The target is a DUF6916 family protein from Undibacterium.

Target sequence: MEFPQYDSFLQSLHSSFEVHSDIGITIDLVLRTVTASGNNSSDTSSQAHQSFSLIFEGNIEKQIPQGMHRFRHTQLGEFDLFIVPIGPERGSNQMRYEAIFN

Starting minibinder sequence: LSEEFERLLESLDPEVAEKIRSTFEKAVEMVERGYSSEELREFAREFFDFVREHVSEEDYPYIARYFAAHLNSIIARASQ

Predicted complex (target, then binder):
């Protein structure tokens, strides 16, 4: 199984992911931010291991709980990803979810 | 593990801390050996249930966050 890399997520910024919950409901989450932490040197080698985080947004009326969920994306394929709801953005009907990679 | 996380674990009941540490290790073994998506989800759910039951509400979010990051990182690394 192939898991997307940091650069793959960057190239998919602002695109929609289908997220399948255990109860059979599919929701759409949009990747809003990809934030690198630690080393920001332009090390382009395949050996660079980058800590980063992702913020996804989805409709607040169709929330999913903290947990490991199956993601599907037209360019990135299918993968499992653990996300945590971090609260709605003030003044919007969007719930935000974070995924962290160390 | 990070120094900050290690200090958090040292503040807990030693048996609870050891369970948390061993679960982090088991996660690595599971990912390296191979797993199904269902197996992974059940593993994570069981751990979060354990932490929720044995760790204070103040400490729970930190432990949950470290474990979530650990899972994502080992899965990403294993599939390269």
């Amino acid at each position: 199984m192939e898991f997307p890399q940091y650069d793959s997520f960057l190239q998919s910024l602002h695109s929609s992911f289908e997220v399948h919950s255990d109860i059979g409901i599919t929701i759409d989450l949009v990747l809003r931010t990809v934030t690198a932490s630690g080393n920001n040197s332009s090390d382009t080698s395949s050996q660079a291991h980058q800590s980063f985080s992702l913020i996804f947004e989805g409709n607040i009326e169709k929330q999913i709980p903290q947990g490991m969920h199956r993601f599907r994306h037209t360019q990135l394929g299918e993968f499992d990803l653990f996300i945590v709801p971090i609260g709605p953005e003030r003044g919007s009907n969007q719930m935000r979810y974070e995924a962290i990679f160390n | 593990l990070s120094e900050e996380f290690e200090r958090l674990l040292e503040s807990l009941d030693p048996e609870v801390a050891e369970k948390i540490r061993s679960t982090f290790e088991k996660a690595v073994e599971m990912v390296e050996r191979g797993y199904s998506s269902e197996e992974l989800r059940e593993f994570a759910r069981e751990f979060f249930d354990f932490v929720r039951e044995h760790v204070s509400e103040e400490d729970y979010p930190y432990i949950a966050r470290y474990f979530a990051a650990h899972l994502n990182s080992i899965i990403a690394r294993a599939s390269q």

Every structure and outcome here is a computed prediction, and nothing has been measured.

## Variant 1: A68G

Assuming the A68G binder were built, would it beat the starting design at binding the target?

Most likely, yes: it is predicted to bind better. In binder helix 4, A68 rests against target F82, whereas glycine only grazes target F82 and I100. Removing the methyl group may relieve crowding where the helix meets the target's strands. This variant becomes the incumbent, the design on which further mutations are made.

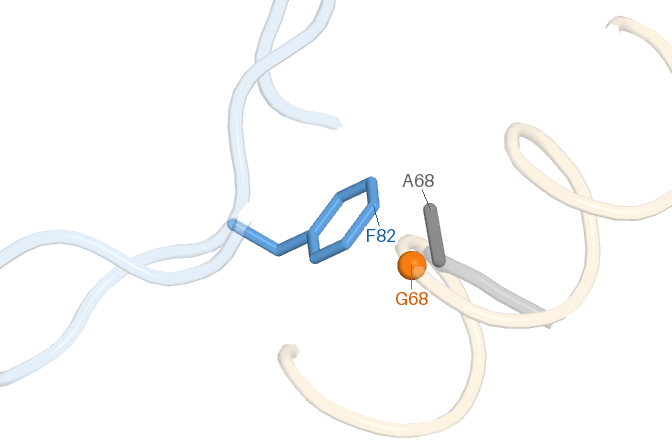
Binder A68G beside target F82, with the old side chain in gray, the new in orange and target residues in blue. Only one of the repeated predictions is pictured each time, with dashes for its possible hydrogen bonds; the text counts only contacts that most of the models share.

## Variant 2: E32Q

What consequence does E32Q have for binding?

Essentially none is predicted. Position 32, in binder helix 2, makes no lasting target contact as glutamate or glutamine, which probably explains why its charge matters little. The incumbent stays.

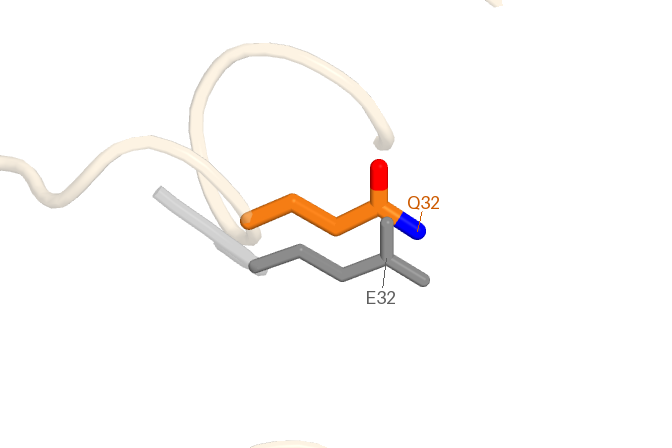
Binder E32Q, with no target residue near enough to draw.

## Variant 3: Q80M

How would you characterise the impact of Q80M on the bound state?

The modelled bound state is about as stable as before. Q80, in the binder's terminal loop, hydrogen-bonds to target Q5, which methionine only brushes. A bond at the end of a chain may be too mobile to contribute much. Q80 is retained.

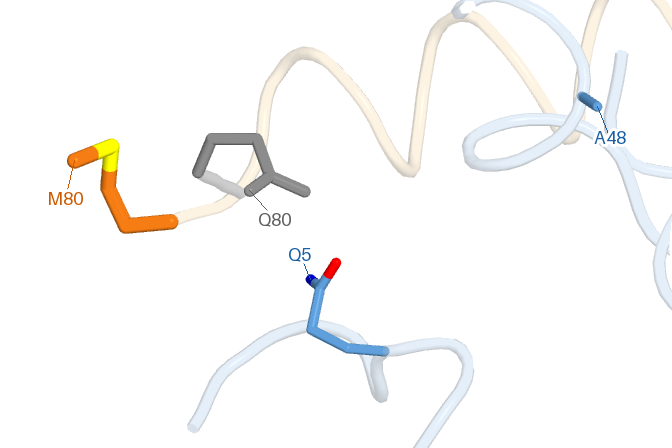
Binder Q80M with target Q5 and A48.

## Variant 4: S79D

Does the S79D variant gain or lose affinity compared with the incumbent?

Neither; predicted affinity is roughly conserved. S79, at the end of binder helix 4, lies against target F3. Aspartate keeps that contact and adds a hydrogen bond to the F3 backbone, but the cost of drawing a charged group out of water may cancel the gain. The mutation is not kept.

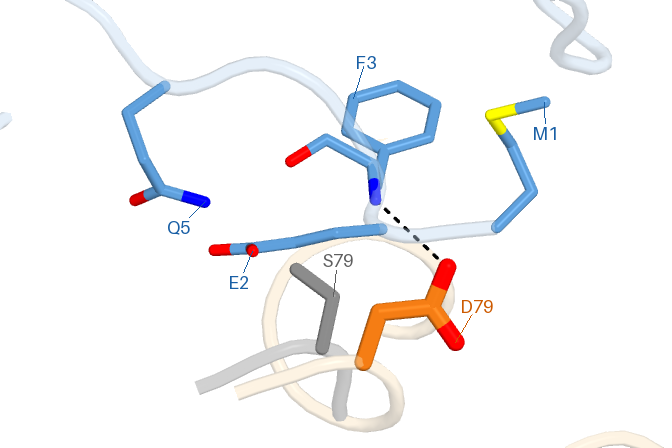
Binder S79D with target M1, E2, F3 and Q5.

## Variant 5: I75M

Could you say whether I75M is likely to hurt the interaction?

It should actually help, by the prediction. In binder helix 4, I75 contacts target F3, while methionine reaches both F3 and M68. Its longer, flexible side chain seems suited to bridging these hydrophobic residues.

Nearby, binder A76 gains a backbone hydrogen bond to target Q5. Binder R65 shifts from target I100 to V84, and binder Y60 loses its hydrogen bond to target Q66. I75M joins A68G in the incumbent.

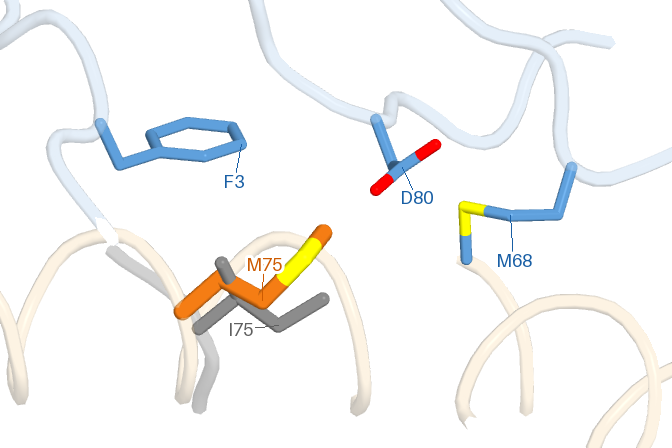
Binder I75M with target F3, M68 and D80.

## Variant 6: M75H

Would M75H help or hurt the interaction?

It is predicted to hurt badly. Histidine still meets target F3 but gives up target M68, suggesting that a rigid, polar ring cannot replace the methionine bridge. Binder R41 also loses contact with target M68, and binder R65 with target V84. The incumbent keeps M75.

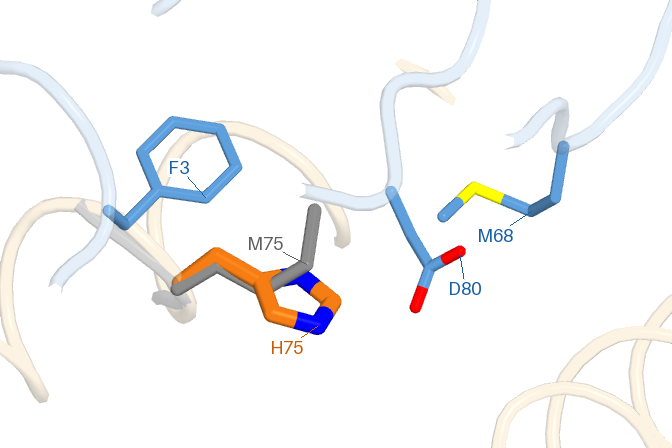
Binder M75H with target F3, M68 and D80.

## Variant 7: F48L, V51L and A76M

Assuming a variant with F48L, V51L and A76M were built, would it beat the incumbent?

Most likely, yes: computed binding improves. In binder helix 3, L48 meets target F82 as phenylalanine does, and neither residue at 51 has a lasting target contact. In helix 4, M76 keeps alanine's contacts with target F3 and F101 and its backbone hydrogen bond to Q5, while adding packing against target Q5 and F52.

Binder R41 gains contact with target H69, and binder R65 leaves target V84 for I100 and a salt bridge with E98. Fuller coverage of the aromatic patch by M76 is a plausible cause, but no mutation is tested alone, so none can take the credit. All three enter the incumbent.

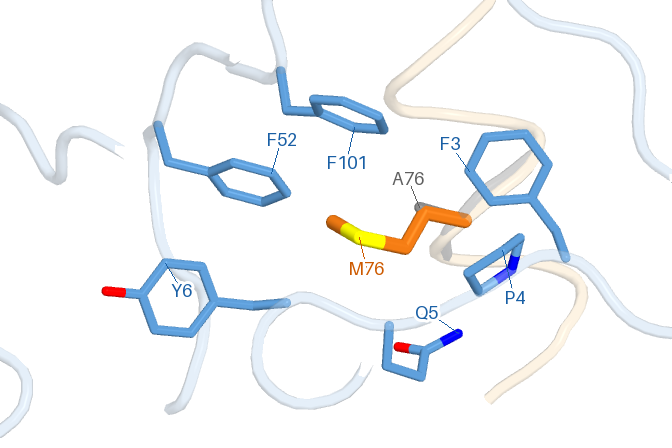
Binder A76M with target F3, P4, Q5, Y6, F52 and F101.

## Variant 8: A69K

What consequence does A69K have for binding?

Predicted binding is about unchanged. A69 in binder helix 4 touches target I100, and lysine extends the contact to F101 and N102. Binder S37 gains a hydrogen bond to target R70, while binder N72 loses contact with target L81. The cost of ordering a flexible lysine may offset its wider reach. A69 stays.

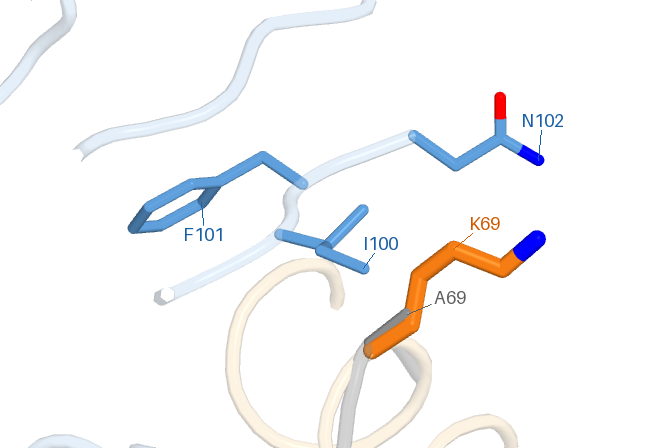
Binder A69K with target I100, F101 and N102.

## Variant 9: L71S

How would you characterise the impact of L71S on the bound state?

Its computed stability is essentially unaltered. L71 in binder helix 4 leans on target M68, which serine hardly reaches. Binder A44 now settles against that methionine, perhaps compensating for the lost hydrophobic contact. The incumbent keeps L71.

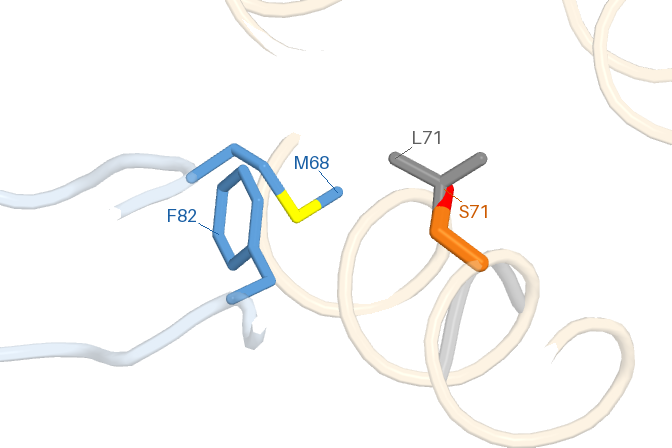
Binder L71S with target M68 and F82.

## Variant 10: L48Y

Does the L48Y variant gain or lose affinity compared with the incumbent?

It loses a great deal of predicted affinity. Tyrosine in binder helix 3 still meets target F82, but binder L40 separates from target M68 and binder R41 from target H69. Binder R65 trades its salt bridge with target E98 for contact with V84.

Earlier incumbents carry phenylalanine here, so an aromatic ring alone is an unlikely explanation. The added hydroxyl may be hard to bury or may displace the helix. L48 stays.

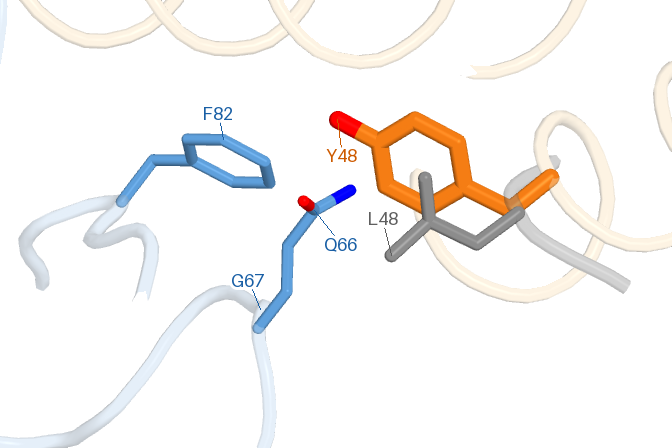
Binder L48Y with target Q66, G67 and F82.

## Variant 11: Q80M

Is Q80M likely to hurt the interaction when made in the present incumbent?

No, the modelled interaction stays much the same. The binder's last residue again exchanges a hydrogen bond to target Q5 for a glancing contact. That bond appears dispensable with binder M76 nearby too. The mutation is not adopted.

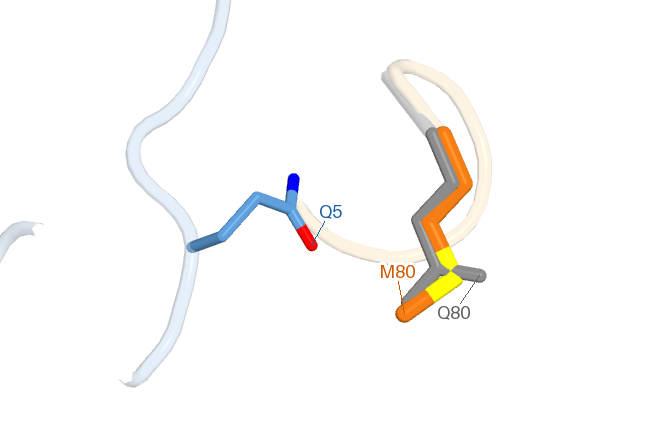
Binder Q80M with target Q5.

## Variant 12: A44E

Would A44E help or hurt the interaction?

It is expected to hurt. A44 in binder helix 3 only skims target M68. Glutamate hydrogen-bonds to that residue's backbone and presses against target M68 and F82, placing a charge on a hydrophobic surface, which probably costs more than the bond returns. Binder R41 also loses target H69, and binder R65 leaves target E98 and I100 for V84. A44 is retained.

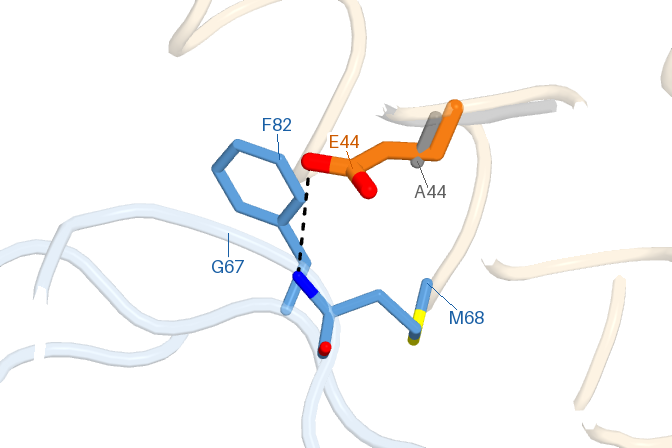
Binder A44E with target G67, M68 and F82.

## Variant 13: R65Y, G68K and R77S

Assuming a variant with R65Y, G68K and R77S were built, would it beat the incumbent?

Probably not; it is predicted to fall short. All three sit in binder helix 4. Y65 keeps arginine's contact with target I100 but loses the salt bridge to E98. Where glycine makes only faint contact, K68 lies against target F82 and V84 and hydrogen-bonds to Q66. S77 gives up arginine's light touch on target N102.

Elsewhere, binder S37 bonds to target R70 and binder A69 meets target N102. Binder R41 moves away from the like-charged target R70, but loses target H69 and its salt bridge to D80. Lost salt bridges or crowding at binder position 68 could explain the decline, though the effects cannot be separated. None of the mutations is kept.

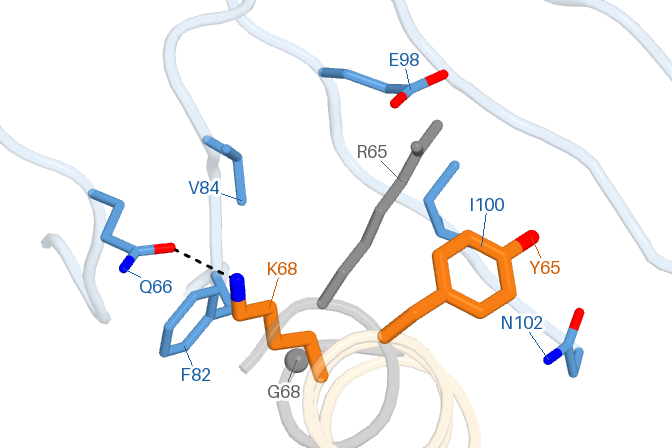
Binder G68K and R65Y with target Q66, F82, V84, E98, I100 and N102.

## Variant 14: G68N

What consequence does G68N have for binding?

Predicted binding becomes much weaker. Glycine in binder helix 4 just grazes target F82 and I100. Asparagine presses on both, reaches target V84 and hydrogen-bonds to the I100 backbone, while binder L71 gains contact with target F82.

These added contacts do not themselves explain the loss. Since glycine also outperforms alanine, a reasonable inference is that side chains here obstruct the helix's close approach. G68 stays.

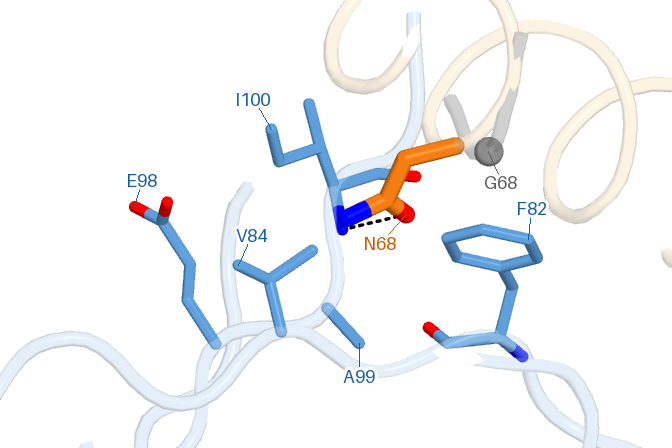
Binder G68N with target F82, V84, E98, A99 and I100.

## Variant 15: N72M

How would you characterise the impact of N72M on the bound state?

The modelled bound state is greatly destabilised. N72 in binder helix 4 hydrogen-bonds to the backbone of target F82 and I100 while nestling against L81, F82 and F101. Methionine keeps that packing and adds target M68, but loses the bonds, probably leaving buried backbone groups without partners.

Binder M75 also loses target M68, and the hydrogen bond from binder M76 to target Q5 gives way to one from binder S79. The incumbent keeps N72.

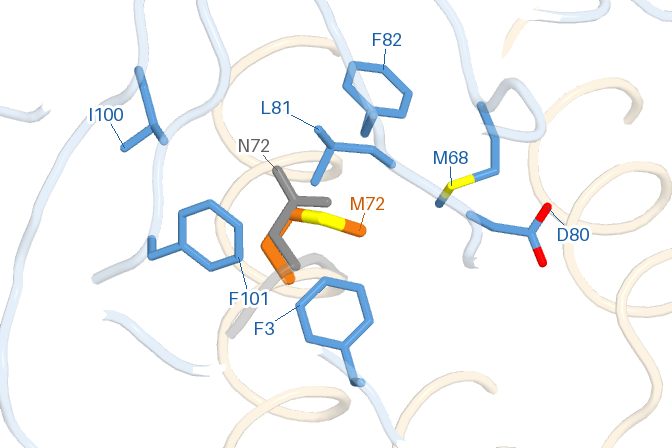
Binder N72M with target F3, M68, D80, L81, F82, I100 and F101.

## Variant 16: L40M, F67L and S79D

Does a variant with L40M, F67L and S79D gain or lose affinity compared with the incumbent?

Neither; computed affinity is about the same. In binder helix 3, M40 preserves leucine's contact with target M68. In helix 4, L67 loses phenylalanine's contact with target F82, while D79 keeps serine's packing and hydrogen bond with target F3 and adds contact with E2.

Binder A44 now reaches target F82, and binder R41 draws away from the positive charge of target R70. Small gains and losses may cancel. The incumbent is unchanged.

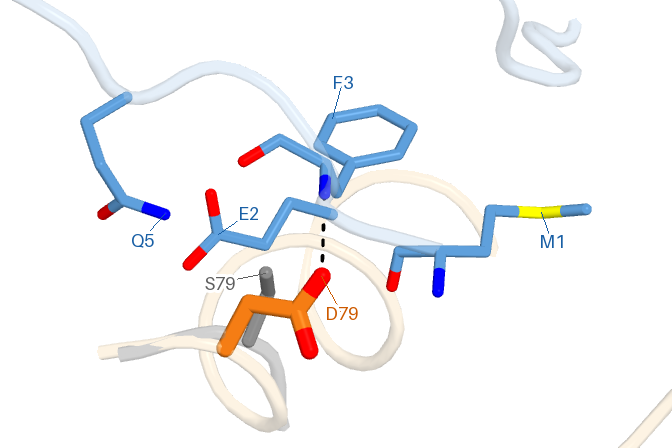
Binder S79D with target M1, E2, F3 and Q5.

## Variant 17: A64V

Could you say whether A64V is likely to hurt the interaction?

The predicted interaction stays about the same. A64 in binder helix 4 lightly brushes target Q66 and F82. Valine sits more firmly on F82, but binder R65 loses contact with target I100, possibly an even trade. A64 stays.

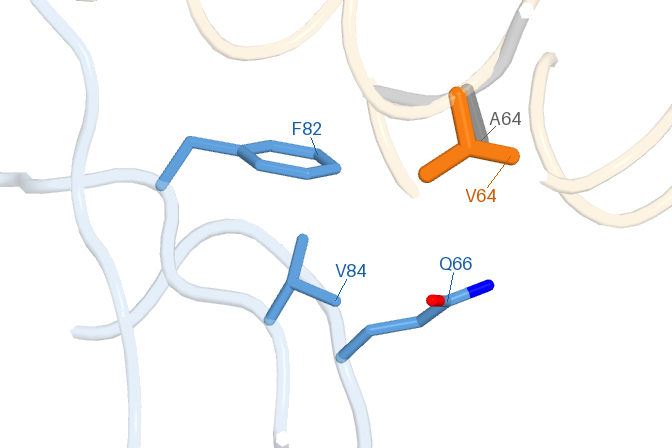
Binder A64V with target Q66, F82 and V84.

## The final design and the target's preferences

The best design overall is variant 7, which carries F48L, V51L, A68G, I75M and A76M. It is predicted to bind far better than the start, and its interface is modelled with confidence.

Final sequence: LSEEFERLLESLDPEVAEKIRSTFEKAVEMVERGYSSEELREFAREFLDFLREHVSEEDYPYIARYFGAHLNSIMMRASQ

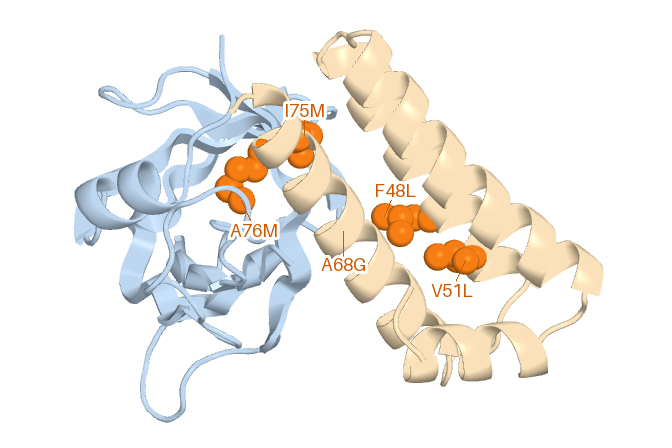
The whole final complex, with the target in pale blue, the binder in pale orange and side chains that differ from the start as orange spheres.

The predictions favor a binder whose helices 3 and 4 cover the hydrophobic surface formed by target F3, M68, F82, I100 and F101. At its centre, they favor glycine at binder position 68, apparently for close approach, and asparagine at 72, whose amide bonds to the target backbone. Methionine at binder position 75 spans target F3 and M68. Binder M76 on the aromatic patch and L48 against target F82 are also favored, though only as a set with L51.

Around this centre, the best model pairs binder arginines with target acids: R41 with D22 and D80, R45 with D22, and R65 with E98. No variant isolates their contributions. Binder positions 32, 64, 69, 71, 79 and 80 tolerate the mutations tried without predicted gain, as do 40 and 67 in combination.

On the binder, the predictions argue against tyrosine at 48, glutamate at 44, asparagine at 68, histidine at 75 and methionine at 72. They favor nonpolar side chains that fit the target's hydrophobic surface, with the amide at 72 preserved, over extra contacts gained by crowding that surface or burying a charge against it.